Single-residue edits to a designed minibinder against an HPr-family phosphocarrier

The target was a phosphocarrier protein of the HPr family from Oscillospiraceae, with the sequence: MLSTLRVMGGGEMVSEEVTVLNLLGLHARPIAKLVKTLSGSGDSVSLWKGDHSADAKDIYQIMMLDAKCGDQLKVCVDGPDESKTLETVVELFRAKFNET

The starting binder, an 84-residue minibinder, had the sequence: MKKEKEGEDEGEREERERKMEKKIYENIRETLEELEGEEGVEEAKEILENAFENGEFDPEVFQAVLQAIADIIDDADDEERRRR

All structures, and the effect of every edit on binding, were computed with a structure prediction model; none was measured.

The first step tested I24->M on the starting design. Here was the call for I24->M: predicted binding was flat, and the baseline stayed as it was. Residue 24 lay on the binder's first helix, where the isoleucine sat against Y60 and M63 of the target. Methionine touched the same two residues. Both side chains are greasy and of similar bulk, which probably explains why the exchange cost nothing.

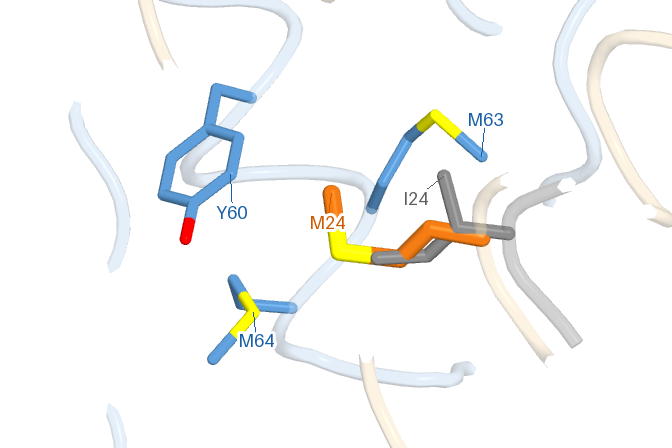
Close-up of I24->M, with the old side chain in gray, the new one in orange and target residues Y60, M63 and M64 in blue. Dashes in these pictures mark polar contacts in a single prediction; the discussion ignores those that don't recur across predictions.

The second step tested K5->D, again on the starting design. Introducing K5->D into the binder was predicted to keep its affinity for the target, so the edit was not carried forward. K5 sat in the loop before the first helix and had no lasting contact with the target, and neither did D5. Reversing a charge this far from the interface would be expected to matter little. Binder residue I28 did gain a contact with target M63, but without a visible benefit.

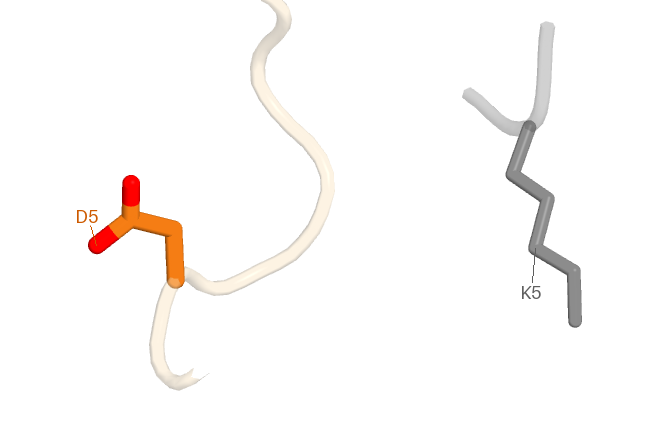
Close-up of K5->D, with the old binder laid onto the new pose and no target residue close enough to be drawn.

The third step tested K3->E on the same baseline. What was modeled in this case was K3->E, and it appeared to leave predicted binding unaffected; the baseline was kept. This was another charge reversal in the leading loop, and neither K3 nor E3 met the target. Elsewhere, binder N27 lost its contact with target M63, a small change that did not register in the outcome.

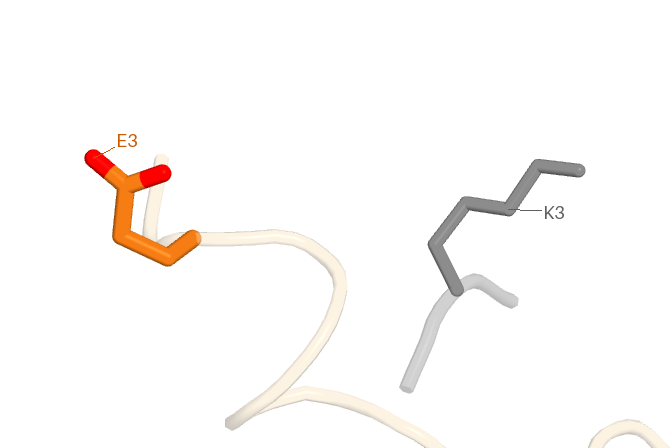
Close-up of K3->E, with the old binder laid onto the new pose and no target residue close enough to be drawn.

The fourth step tested K23->A, still on the starting design. The call for K23->A was flat predicted binding, and the lysine was retained. On the first helix, K23 formed a salt bridge with target D66 but also lay close to target K68, which carries the same charge. Alanine reached neither. The loss of an attraction and the loss of a repulsion may roughly have cancelled.

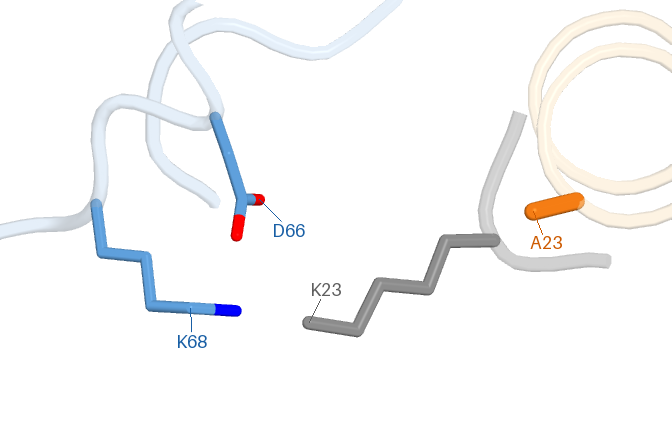
Close-up of K23->A, with target residues D66 and K68 drawn.

The fifth step tested L66->V on the starting design. Introducing L66->V was predicted to keep the binder's affinity for the target, and the baseline did not change. L66 was on the third helix, packed against target residues A28, I59 and M63. The shorter valine gave up A28 and M63, kept I59 and picked up A32. It remained a greasy side chain on a greasy surface, which may be why the outcome held.

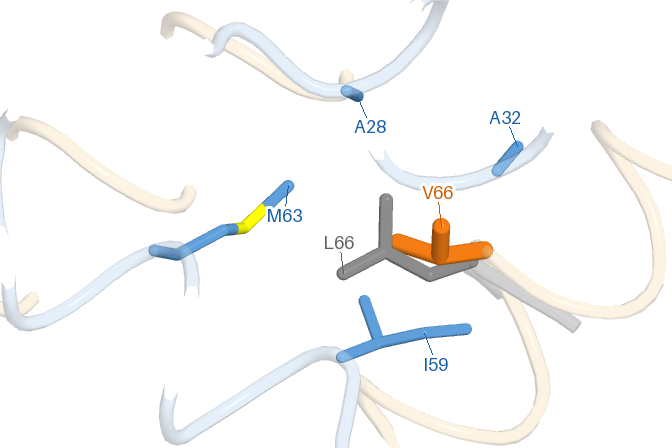
Close-up of L66->V, with target residues A28, A32, I59 and M63 drawn.

The sixth step tested N27->D on the starting design. What was modeled was N27->D, and it appeared to enhance predicted binding by a large margin; D27 was carried into the baseline. N27, on the first helix, had rested against target H27 and M63. D27 kept H27, exchanged M63 for A28, and its side chain hydrogen-bonded to the backbone of A28. The two side chains are nearly the same size, so the added negative charge and the new hydrogen bond are the likeliest source of the gain. Nearby, M20 reached D66, I24 reached M64 and I28 reached M63, while the salt bridge from binder D71 to target K36 was lost.

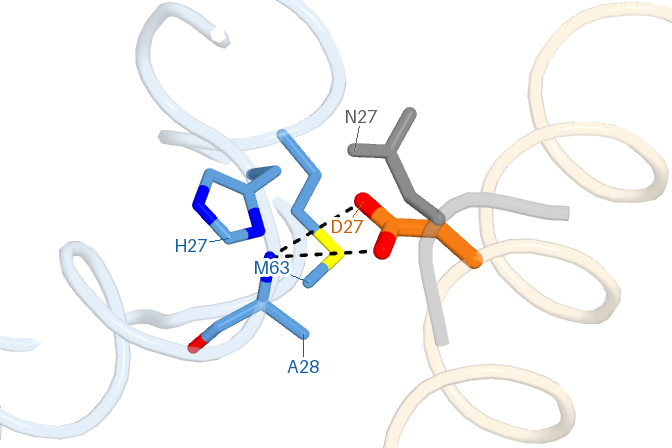
Close-up of N27->D, with target residues H27, A28 and M63 drawn.

The seventh step tested I24->L on the baseline that now held D27. Here the call for I24->L was predicted binding down, and far down, so I24 stayed. In this baseline I24 touched Y60, M63 and M64 of the target; L24 kept only M63. Leucine has the same number of atoms as isoleucine but a different shape, and it seems to have filled this spot less well. Other contacts also went, among them the salt bridge between binder E34 and target R29, so the loss may not have been purely local.

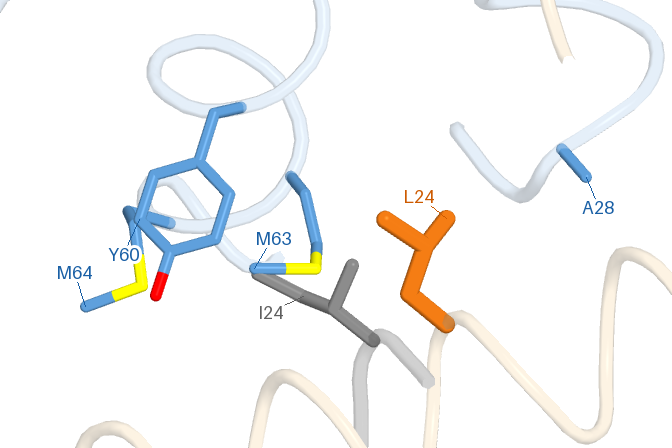
Close-up of I24->L, with target residues A28, Y60, M63 and M64 drawn.

The eighth step tested E80->Q on the D27 baseline. Introducing E80->Q was predicted to keep the affinity for the target, and the edit was not adopted. E80, near the end of the third helix, formed a salt bridge with target R29. The uncharged glutamine only grazed that arginine. This single ion pair apparently contributed little, perhaps because other acidic residues of the binder also faced the target's basic side chains.

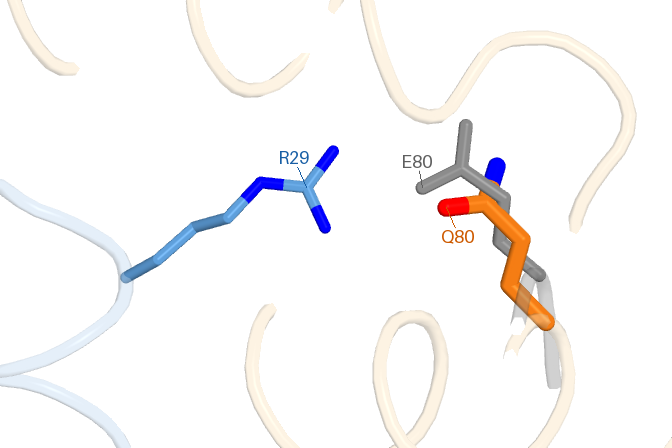
Close-up of E80->Q, with target residue R29 drawn.

The ninth step tested E21->Y on the D27 baseline. What was modeled was E21->Y, and it appeared to impair predicted binding, so the glutamate remained. E21, on the first helix, hydrogen-bonded to target Y60. Y21 kept that bond and also lay against the Y60 ring. The added contact did not pay: M20 lost D66 and I24 lost M64, and the bulk of the new ring may have disturbed these neighbors.

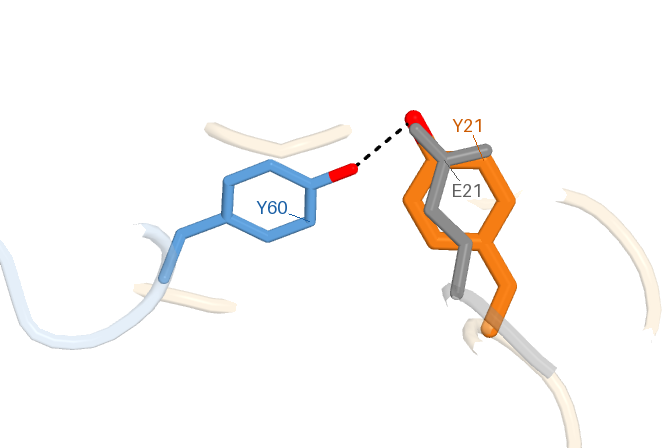
Close-up of E21->Y, with target residue Y60 drawn.

The tenth step tested D74->Q on the D27 baseline. The call for D74->Q was flat predicted binding, and the aspartate was kept. On the third helix, D74 packed against A32, K33 and K36 of the target and made salt bridges with both lysines. Glutamine lost the charge, and with it the salt bridges, but still lay along K33 and K36. Its longer chain may have compensated through that contact.

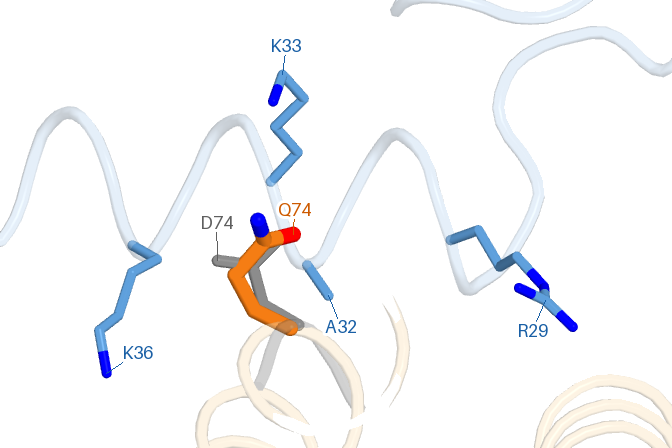
Close-up of D74->Q, with target residues R29, A32, K33 and K36 drawn.

The eleventh step tested L66->M on the D27 baseline. Introducing L66->M was predicted to lower the affinity for the target greatly, and L66 was retained. In this baseline L66 sat on I59 and Y60. M66 touched more of the target, namely A28, I31, A32 and I59, but lost Y60. Several first-helix contacts vanished as well, including the E21 hydrogen bond to Y60 and the I24 contact with M64. The longer side chain may have fitted poorly between the two proteins.

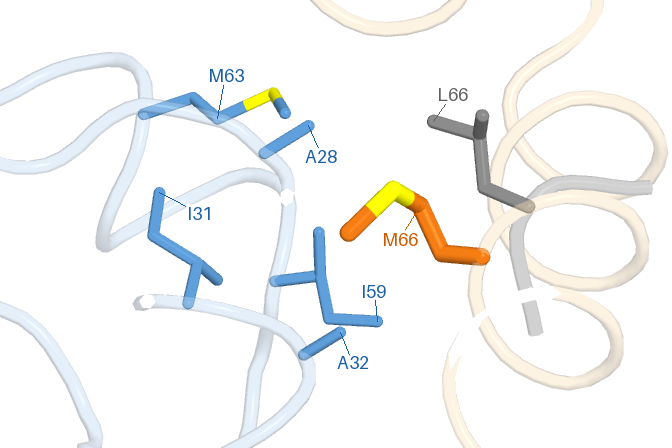
Close-up of L66->M, with the old binder laid onto the new pose and target residues A28, I31, A32, I59 and M63 drawn.

The twelfth step tested F62->R on the D27 baseline. What was modeled was F62->R, and it appeared to enhance predicted binding by a large margin; R62 joined D27 in the baseline. F62, at the start of the third helix, packed on target Y60, and R62 packed on the same residue. The contact list therefore does not account for the gain. One possibility is that arginine can lie along an aromatic ring while its charge stays comfortable in water.

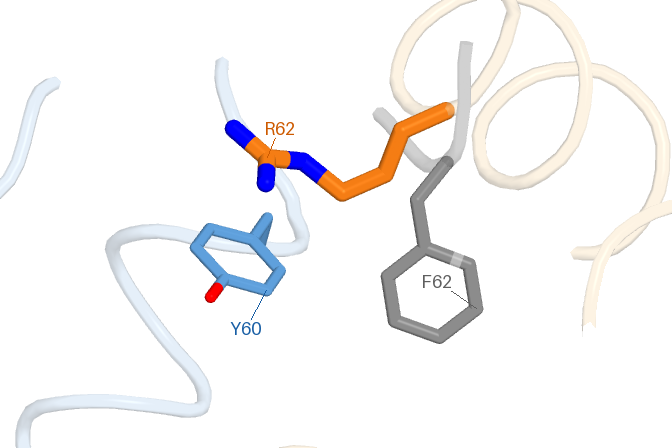
Close-up of F62->R, with target residue Y60 drawn.

The thirteenth step tested I73->V on the baseline carrying D27 and R62. The call for I73->V was predicted binding sharply down, and isoleucine was kept. I73, on the third helix, packed on target R29 and A32; the shorter valine scarcely met either. That lost reach is a plausible cause, though E21 also lost its contacts with Y60, and I28 its contact with M63.

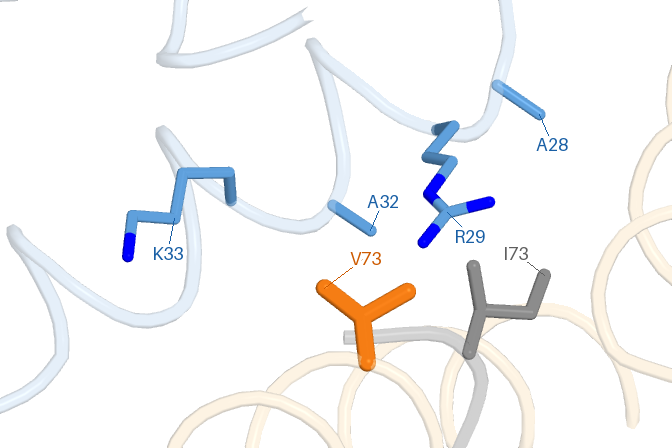
Close-up of I73->V, with target residues A28, R29, A32 and K33 drawn.

The fourteenth step tested E21->H on the same baseline. Introducing E21->H was predicted to keep the affinity for the target, and the baseline was unchanged. Both E21 and H21 hydrogen-bonded to target Y60 and packed against it. With the contacts preserved by another polar side chain, a flat result is unsurprising.

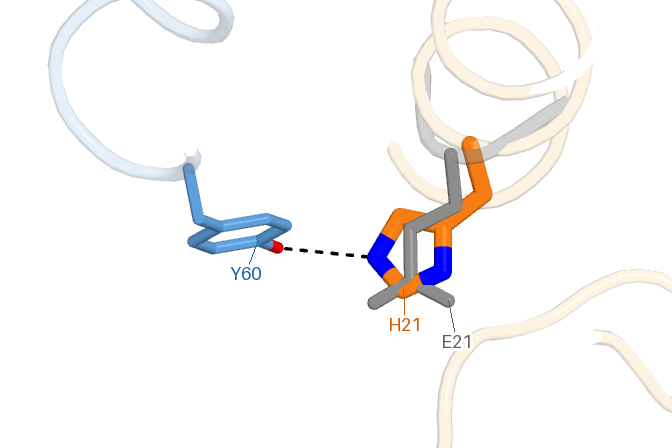
Close-up of E21->H, with target residue Y60 drawn.

The fifteenth step tested K3->E again, now on the baseline with D27 and R62. What was modeled was K3->E, and here it appeared to impair predicted binding severely, so K3 stayed. Neither side chain touched the target, yet the binder's pose shifted: E21 lost Y60 and I24 lost M64. The contacts do not show why a distant loop residue should have this effect.

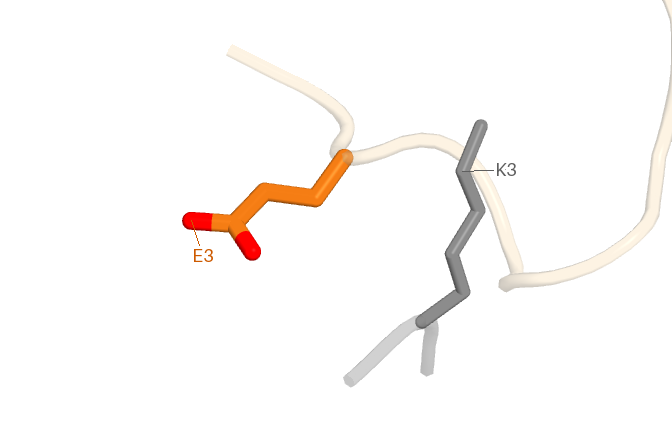
Close-up of K3->E in the later baseline, with the old binder laid onto the new pose and no target residue close enough to be drawn.

The sixteenth step tested R62->W on the same baseline. The call for R62->W was predicted binding down, and arginine was kept. W62 still packed on target Y60, so contact alone did not decide the result. A large, mostly greasy ring may simply suit this position less than a charged, flexible chain.

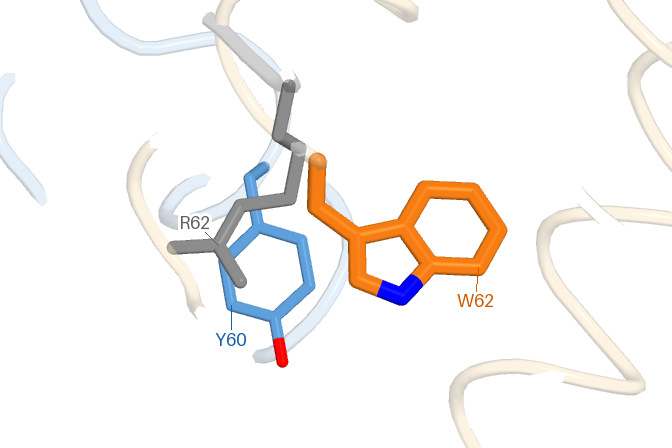
Close-up of R62->W, with target residue Y60 drawn.

The best design overall was therefore the starting binder with N27->D and F62->R, predicted to bind far better than the start: MKKEKEGEDEGEREERERKMEKKIYEDIRETLEELEGEEGVEEAKEILENAFENGEFDPEVRQAVLQAIADIIDDADDEERRRR

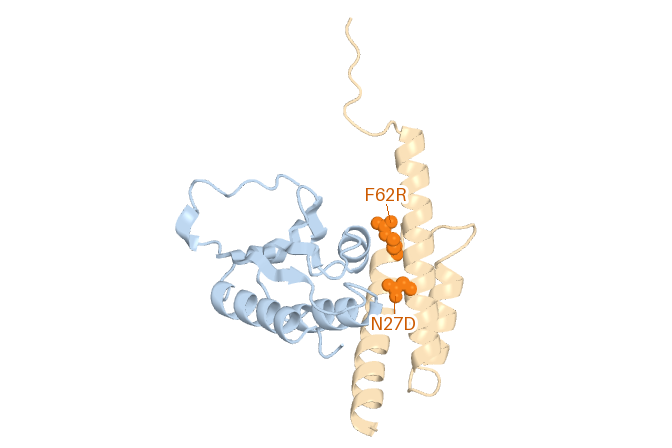
The whole final complex, with the target in pale blue, the binder in pale orange and the side chains that differ from the start shown as orange spheres.

Taken together, the predictions favor a binder that lays two helices over the target's greasy patch of A28, A32, I59, Y60, M63 and M64. On the first helix, position 24 called for a well-fitted greasy side chain: isoleucine served, methionine was tolerated in the starting design, and leucine was costly in the later one. Position 27 favored aspartate, which could hydrogen-bond to the backbone of target A28. Position 21 favored a polar side chain facing Y60, glutamate or histidine, over tyrosine.

On the third helix, position 66 was best left as leucine; valine was neutral in the starting design, but methionine was strongly unfavorable later. Position 73 needed the full length of isoleucine to reach R29 and A32. Position 62, beside Y60, favored arginine over either phenylalanine or tryptophan. Acidic residues suited the side facing R29, K33 and K36, although single losses of charge at 74 and 80 were tolerated, as was loss of the lysine at 23 that paired with D66.

The predictions advise against trading one greasy side chain for another at the core on the assumption that they are equivalent, and against adding aromatic bulk near Y60 merely to gain contact. They also advise rechecking edits that seem neutral once the baseline has changed: K3->E was harmless at first and strongly unfavorable later, for reasons the contacts leave open.